# Reading side-chain swaps in a minibinder for a Streptomyces PEBP family protein

Target, a PEBP family protein from Streptomyces: MAVMGKLLKNKRAGDEGLAWHAPNLAGANTLQLSSPDFAHEATIPTLHAGKRLGGQDLSPALAWDAAPAQTAQLLLVIEDPDAPTALPYNHGIALLDAALTGVPQGGLDAETPADGVRLLSSGSRRGYLGPAPIKGHGPHRYVFQLFALGKPLTIGKSDTVPDSAKPRAVLAAAGDVLARGRLDGFYERV

Starting binder, 86 residues: SLLAKVRRLVDRLPFTAREREAIFEALRELLKDVDIDEGEVSVDPERDGDTVALNVTVDVDGVDYPVAYLKASLAELEAFLEEVRR

Backbone model:
Amino acid sequence: MAVMGKLLKNKRAGDEGLAWHAPNLAGANTLQLSSPDFAHEATIPTLHAGKRLGGQDLSPALAWDAAPAQTAQLLLVIEDPDAPTALPYNHGIALLDAALTGVPQGGLDAETPADGVRLLSSGSRRGYLGPAPIKGHGPHRYVFQLFALGKPLTIGKSDTVPDSAKPRAVLAAAGDVLARGRLDGFYERV
Amino acid sequence: SLLAKVRRLVDRLPFTAREREAIFEALRELLKDVDIDEGEVSVDPERDGDTVALNVTVDVDGVDYPVAYLKASLAELEAFLEEVRR
């Protein structure tokens, strides 16, 4: 019963549109990205979920091994590939100083970012937006993706990323990935 | 209500009346558990030949909440409508 089943469920964005699968962001999977707040493929605590769900939109702490010495900049991208959208929904995007090996809890806040963190626009807002999946839609993945870039990211003729840049433009402009890491969390609203 | 707003927006889409009915019936099911009751609703269609994709988004205080994504052929929508009406 393909038609009825297909149309009775939202179409999810799917993995193909994740930054992780963009050809220009391919690279060695040698960054060990982790969080003290949740394990890979574990549930993200509600504290880090959206305020509409009783959370605080508090970004989880992140940690990783030092990036390669040639790294000019780190790019952090947080995406929900299970959202009912054509492309994965962006929950945060940031440029980080190459020397960082972590971000504390709340460090991806637009108003009070941690040292070395520059939040970019995620389309609807700047900074970390916590999980807010539809009730009963099943579990959603929240994919934290970290890319060590060999050159500073620039868009157009600028020597940087403008504050108005949209997430898909930032992802398209990135390249020269020396190393990358991925951490998946789950959140479900029953 | 969200469904009332969605109905009005679907009624103005550039499809036949029967196609709009099928679209609304599918969206009604997709939206049944959505508990966002304020904000600006949009229904954004895209068409590529016989394939239609529709995004339903609710903007609450400048934050977009995607609440439904329907992707189907026109033939699939017609078959769905016939099944629902039995």

The site is mostly loops: the target's N-terminal stretch through Lys11, Pro84 to Ala86, and scattered residues including Arg52, Leu129, Ala132 and Arg189. Target Tyr89 lies on a strand. The binder meets this surface with its third strand, second and third helices, and loops.

Every structure and outcome here is a computer prediction, untested by experiment. Each variant is compared with the parent sequence, the best design up to that point, and all swaps are in the binder.

## Variant 1

Q: Val34, in a loop, grazes target Ile134. What does Val34 to Ile do?

A: Computed binding is essentially unchanged, and the parent sequence stays. The longer side chain rests against Ile134, and binder Val67 gains a backbone hydrogen bond to target Asn10, but these additions bring no clear benefit.

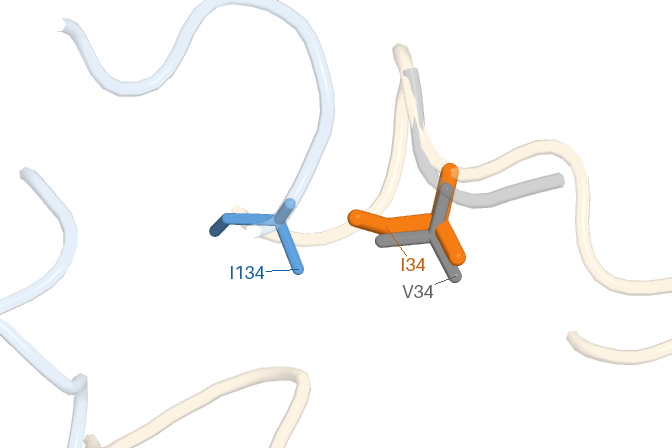
Val34 to Ile beside target Ile134, with the old side chain gray, the new one orange and target residues blue. Dashes in these pictures mark polar contacts in a single prediction; a bond that most other predictions lack is treated as absent in the text.

## Variant 2

Q: On the third strand, Ala68 brushes target Asn10 and Pro84, and Lys71 leans on target Lys11. Tyr69 hydrogen-bonds through backbone to target Asn10 and Lys11 and lies against Lys11, Pro84, Thr85 and Ala86. Helical Glu76 skims target Leu7. What follows from Ala68 to Asp, Tyr69 to Phe, Lys71 to Asn and Glu76 to Tyr?

A: The modelled interface deteriorates sharply, with no reliable placement of the binder. A new acid or the missing tyrosine hydroxyl could disturb the strand, but the four swaps cannot be separated.

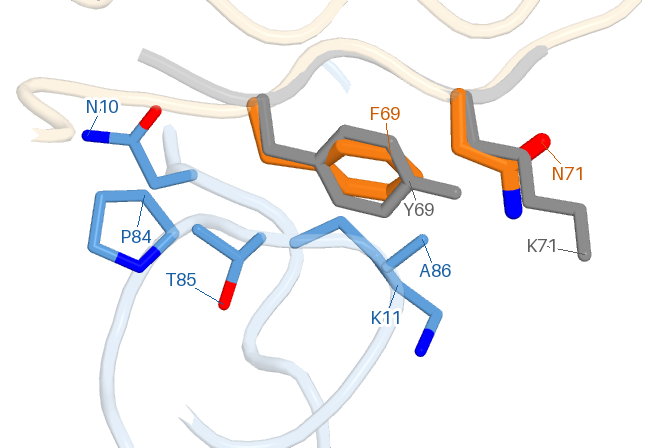
Tyr69 to Phe and Lys71 to Asn, overlaid on the parent's pose near target Asn10, Lys11 and Pro84 to Ala86.

## Variant 3

Q: Ala68 makes only light contact with target Asn10 and Pro84. How does Ala68 to Glu fare alone?

A: It underperforms badly in silico, and the binder's position becomes uncertain. A larger, charged side chain probably cannot be accommodated where the strand runs so close to the target, which could also account for variant 2.

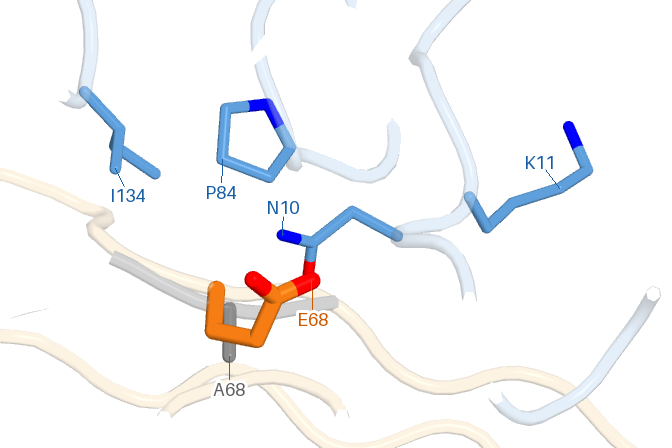
Ala68 to Glu, overlaid on the parent's pose among target Asn10, Lys11, Pro84 and Ile134.

## Variant 4

Q: Tyr69 bridges the target's Asn10–Lys11 and Pro84–Ala86 segments. What happens with Tyr69 to Ile?

A: Computed binding goes down. The binder adopts a different pose, in which Ile69 forms a backbone-to-backbone hydrogen bond with target Lys6 and touches Leu8. A shorter, branched side chain seems unable to hold both segments as tyrosine does.

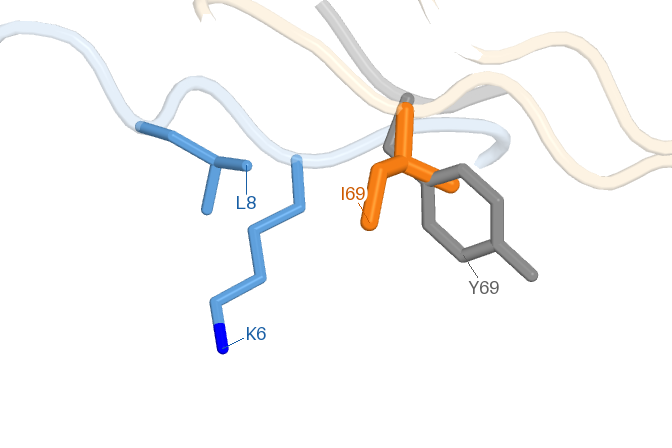
Tyr69 to Ile near target Lys6 and Leu8, with the old binder overlaid on the new pose.

## Variant 5

Q: Loop residue Asp35 forms a salt bridge with target Arg189, and third-strand Tyr65 sits against target Arg52 and Ala132. What comes of Asp35 to Glu with Tyr65 to Ala?

A: The predicted effect is negative. Glu35 pairs with target Lys135 instead, Ala65 barely reaches Arg52, and binder Asp64 picks up target Ser124. Losing the ring's broad surface is a plausible cause, though the changed salt bridge may contribute.

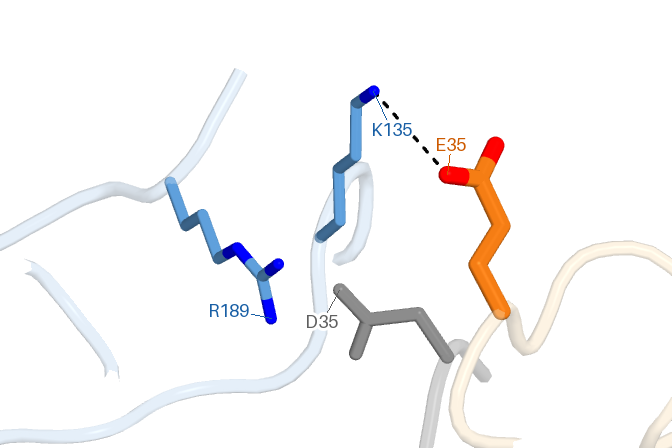
Asp35 to Glu, with target Lys135 and Arg189.

## Variant 6

Q: Glu29, on the second helix, has no lasting target contact, while Tyr65 meets target Arg52 and Ala132. What is the result of Glu29 to Phe and Tyr65 to Trp?

A: Computed binding drops steeply, and no trustworthy pose emerges. Tryptophan may be too bulky for tyrosine's place, but the new phenylalanine could also be responsible.

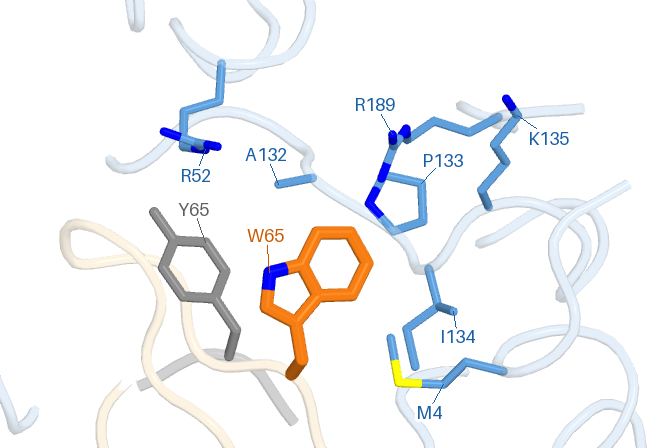
Tyr65 to Trp, with target residues including Arg52, Ala132, Ile134 and Arg189.

## Variant 7

Q: Val60, on the second strand, grazes target Arg52. Phe80, on the third helix, lies against target Met4 and Leu8. How do Val60 to Glu and Phe80 to Ser perform?

A: The modelled interface improves, and this variant becomes the parent sequence. Glu60 forms a salt bridge with Arg52, while Ser80 keeps the Met4 contact but loses Leu8. Pairing an acid with the arginine is an appealing explanation, although neither swap is tested alone.

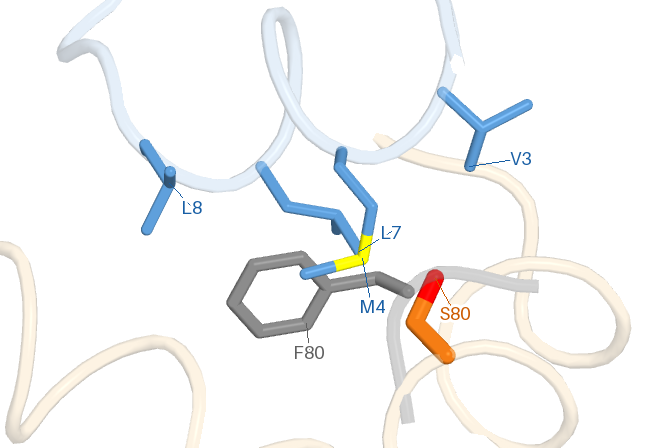
Phe80 to Ser beside target Val3, Met4, Leu7 and Leu8.

## Variant 8

Q: Gly62, in a loop, lightly touches target Ser124, and third-strand Pro66 nestles against target Thr85 and Tyr89. What do Gly62 to Tyr and Pro66 to Asn bring?

A: The predicted effect is strongly negative, leaving no dependable pose. Glycine permits tight turns, and proline restrains the backbone while offering a nonpolar ring. Losing either could misalign the strand.

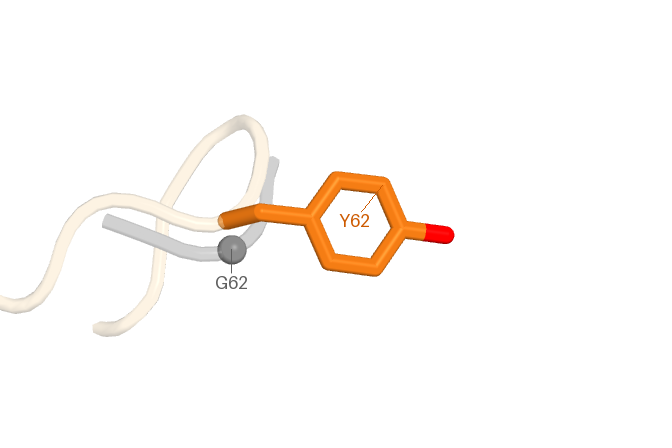
Gly62 to Tyr, overlaid on the parent's pose, with no target residue near enough to draw.

## Variant 9

Q: Tyr65 still rests on target Arg52 and Ala132, and Glu76 now has no regular target partner. What about Tyr65 to His with Glu76 to Asp?

A: This pair underperforms in silico. His65 only skims both target residues, and Asp76 stays out of contact. The smaller ring probably covers the patch less well. Variants 5 and 6 also fit a preference for tyrosine's size, though each of the three carries a second swap.

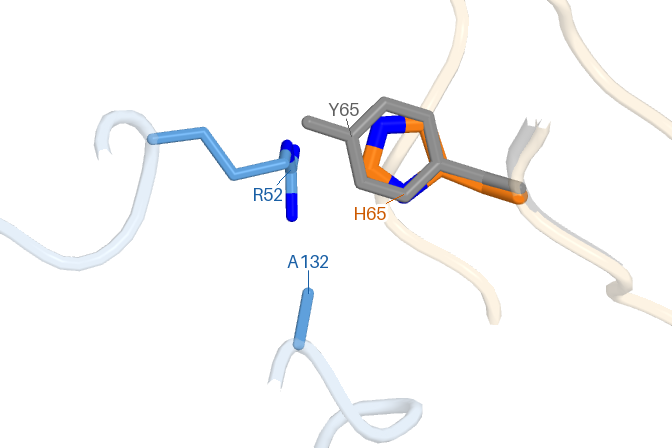
Tyr65 to His, with target Arg52 and Ala132.

## Variant 10

Q: Ile36, in a loop, presses against target Arg52. What is the effect of Ile36 to Val?

A: The modelled interface deteriorates greatly. Val36 still touches Arg52, and binder Ala26 gains target Met4. However, binder Leu30 loses target Lys9 and Asn10, and Tyr69 loses its backbone hydrogen bond to Asn10. The local contact does not explain this; removing a methyl group may shift how the binder sits.

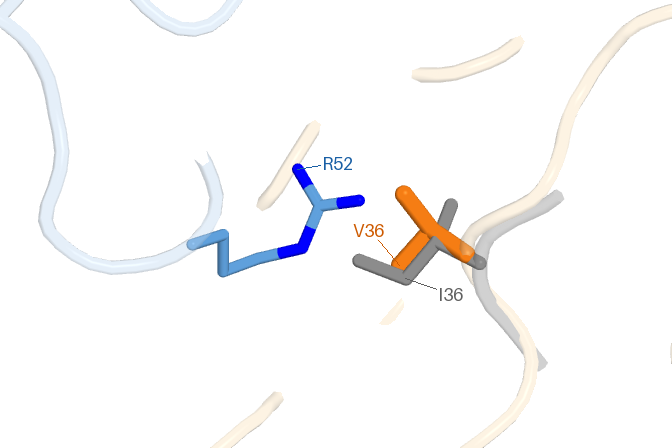
Ile36 to Val next to target Arg52.

## Variant 11

Q: Tyr69 retains its contacts with target Asn10, Lys11 and Pro84 to Ala86. Where does Tyr69 to Val lead?

A: Computed binding goes far down, and the binder cannot be placed with confidence. Valine suits strands, but like isoleucine it probably lacks the reach and flat face needed here.

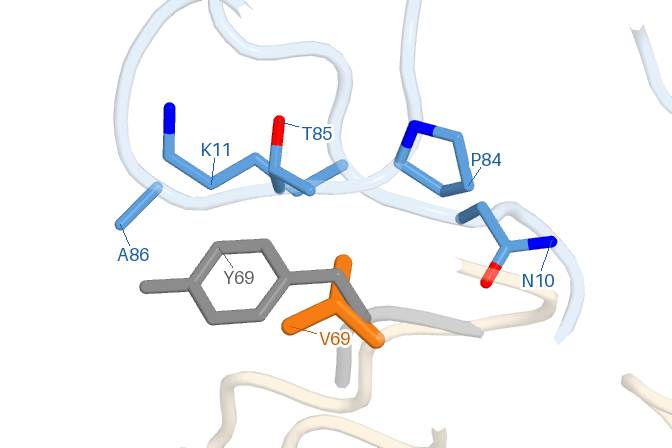
Tyr69 to Val, overlaid on the parent's pose near target Asn10, Lys11 and Pro84 to Ala86.

## Variant 12

Q: Asn55, on the second strand, just brushes target Pro84, Thr85 and Ala86. What does Asn55 to Gln change?

A: It outperforms the parent sequence in silico and replaces it. Gln55 hydrogen-bonds to the backbone of Pro84 and lies against Thr85. The extra methylene apparently brings the same amide group within reach of the target loop.

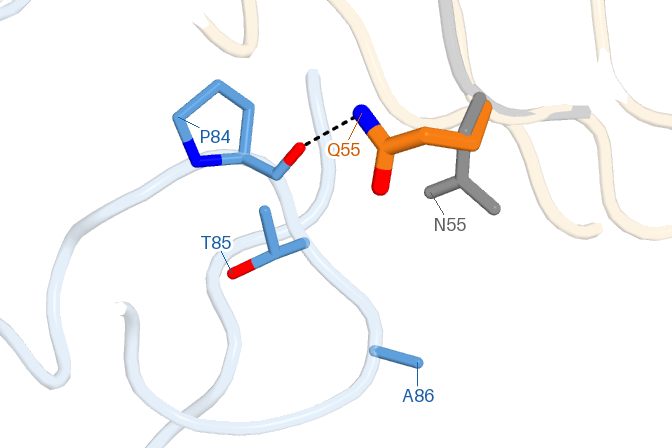
Asn55 to Gln beside target Pro84, Thr85 and Ala86.

## Variant 13

Q: In the helices, Ala26 grazes target Leu8 and Glu83 touches target Met4. On the third strand, Val63 meets target Leu129, and Ala68 skims target Asn10 and Pro84. How do Ala26 to Ile, Val63 to Tyr, Ala68 to Ser and Glu83 to Met fare?

A: The predicted effect is roughly neutral, so the parent sequence stays. Ile26 reaches target Leu7, Tyr63 adds target Arg125, Ser68 hydrogen-bonds to Asn10, and Met83 keeps Met4. Binder Glu76 also gains a salt bridge with target Lys6. Gains and costs may cancel, but position 68 appears to tolerate a small, uncharged replacement.

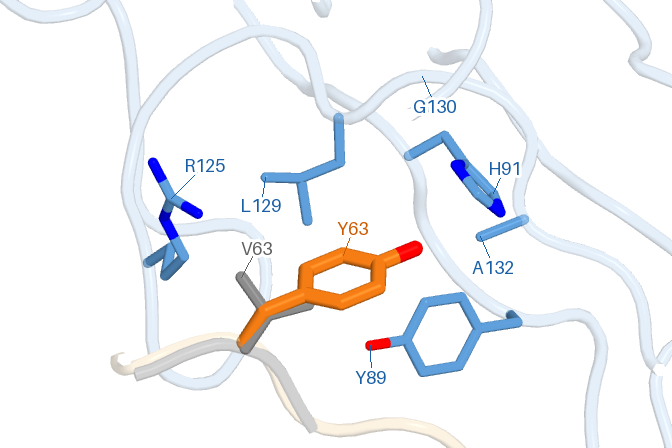
Val63 to Tyr, with target residues including Tyr89, Arg125 and Leu129.

## Variant 14

Q: Leu30, on the second helix, sits against target Lys9 and Asn10. Asp59 on the second strand, and Leu74 and Val84 on the third helix, have no persistent target contacts. What results from Leu30 to Val, Asp59 to Ser, Leu74 to Phe and Val84 to Ile?

A: Computed binding goes up, making this the new parent sequence. Val30 keeps leucine's partners, Ile84 reaches target Leu7, and Ser59 and Phe74 remain out of contact. Binder Ala72 and Leu77 gain target Leu8, Asp35 gains target Lys135, and Lys71 loses target Lys11. Better nonpolar coverage of the target's leucines may be the reason, but no single swap can be credited.

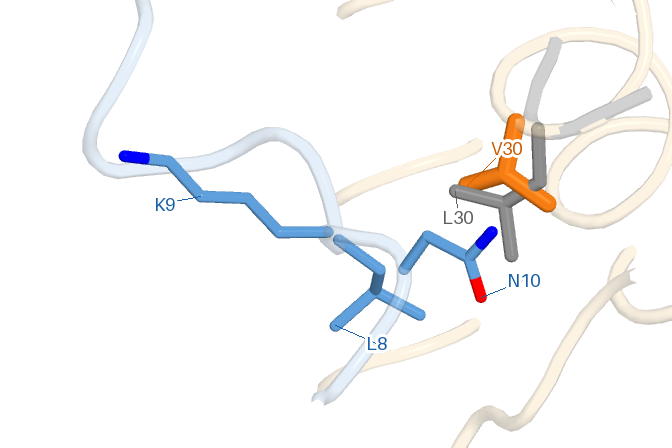
Leu30 to Val near target Leu8, Lys9 and Asn10.

## Variant 15

Q: Tyr69 spans target Asn10, Lys11 and Pro84 to Ala86, while its neighbor Leu70 lightly touches target Leu8, Lys9 and Asn10. What happens with Tyr69 to Glu and Leu70 to Tyr?

A: The modelled interface deteriorates severely, with no credible pose. Glutamate might be expected to pair with Lys11, but it probably cannot replace tyrosine's packing, in line with the other swaps at 69. Added bulk at 70 may also interfere.

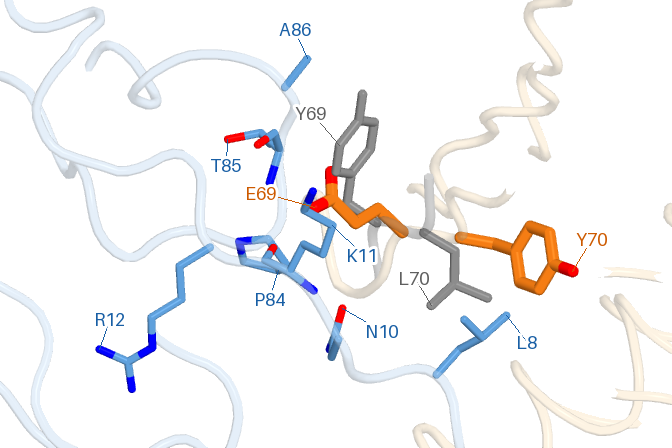
Tyr69 to Glu and Leu70 to Tyr, overlaid on the parent's pose near target Leu8, Asn10 to Arg12 and Pro84 to Ala86.

## The resulting design

Variant 14 is the best overall, far outperforming the starting binder in silico with a confidently modelled interface. It carries Val60 to Glu, Phe80 to Ser, Asn55 to Gln, Leu30 to Val, Asp59 to Ser, Leu74 to Phe and Val84 to Ile.

Final binder: SLLAKVRRLVDRLPFTAREREAIFEALREVLKDVDIDEGEVSVDPERDGDTVALQVTVSEDGVDYPVAYLKASFAELEASLEEIRR

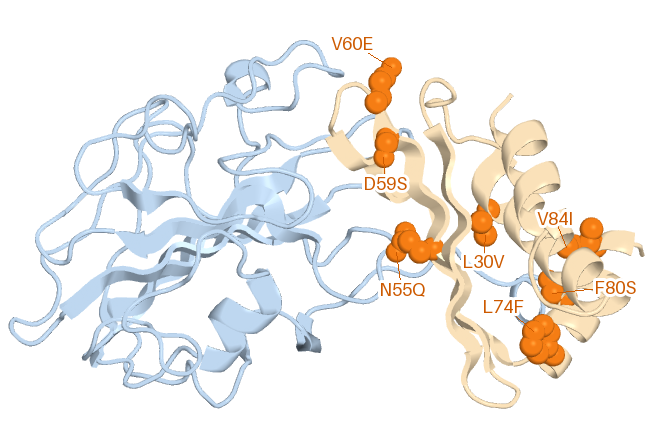
The final complex, with the target pale blue, the binder pale orange and side chains that differ from the start shown as orange spheres.

## What this target wants from a binder

The predictions favor a third strand that hydrogen-bonds through backbone from Asp64 to target Tyr89 and from Val67 and Tyr69 to the target's Asn10–Lys11 segment. Tyrosine is the preferred side chain at 69, and position 68 does best small and uncharged. Tyr65, Pro66 and the preceding Gly62 also look worth keeping, though that evidence comes from combined swaps.

Around the strand, the predictions favor glutamine at 55 to reach the backbone of target Pro84, and isoleucine at 36 against target Arg52. The best design also pairs acids with target arginines, Glu60 with Arg52 and Asp35 with Arg189. Nonpolar Ala72, Leu77 and Ile84 cover target Leu7 and Leu8, while Val30 rests against target Lys9 and Asn10.

The predictions argue against acids at 68, replacing Tyr69, shortening Ile36 and, less certainly, resizing Tyr65. Extra contacts alone do not guarantee better computed binding.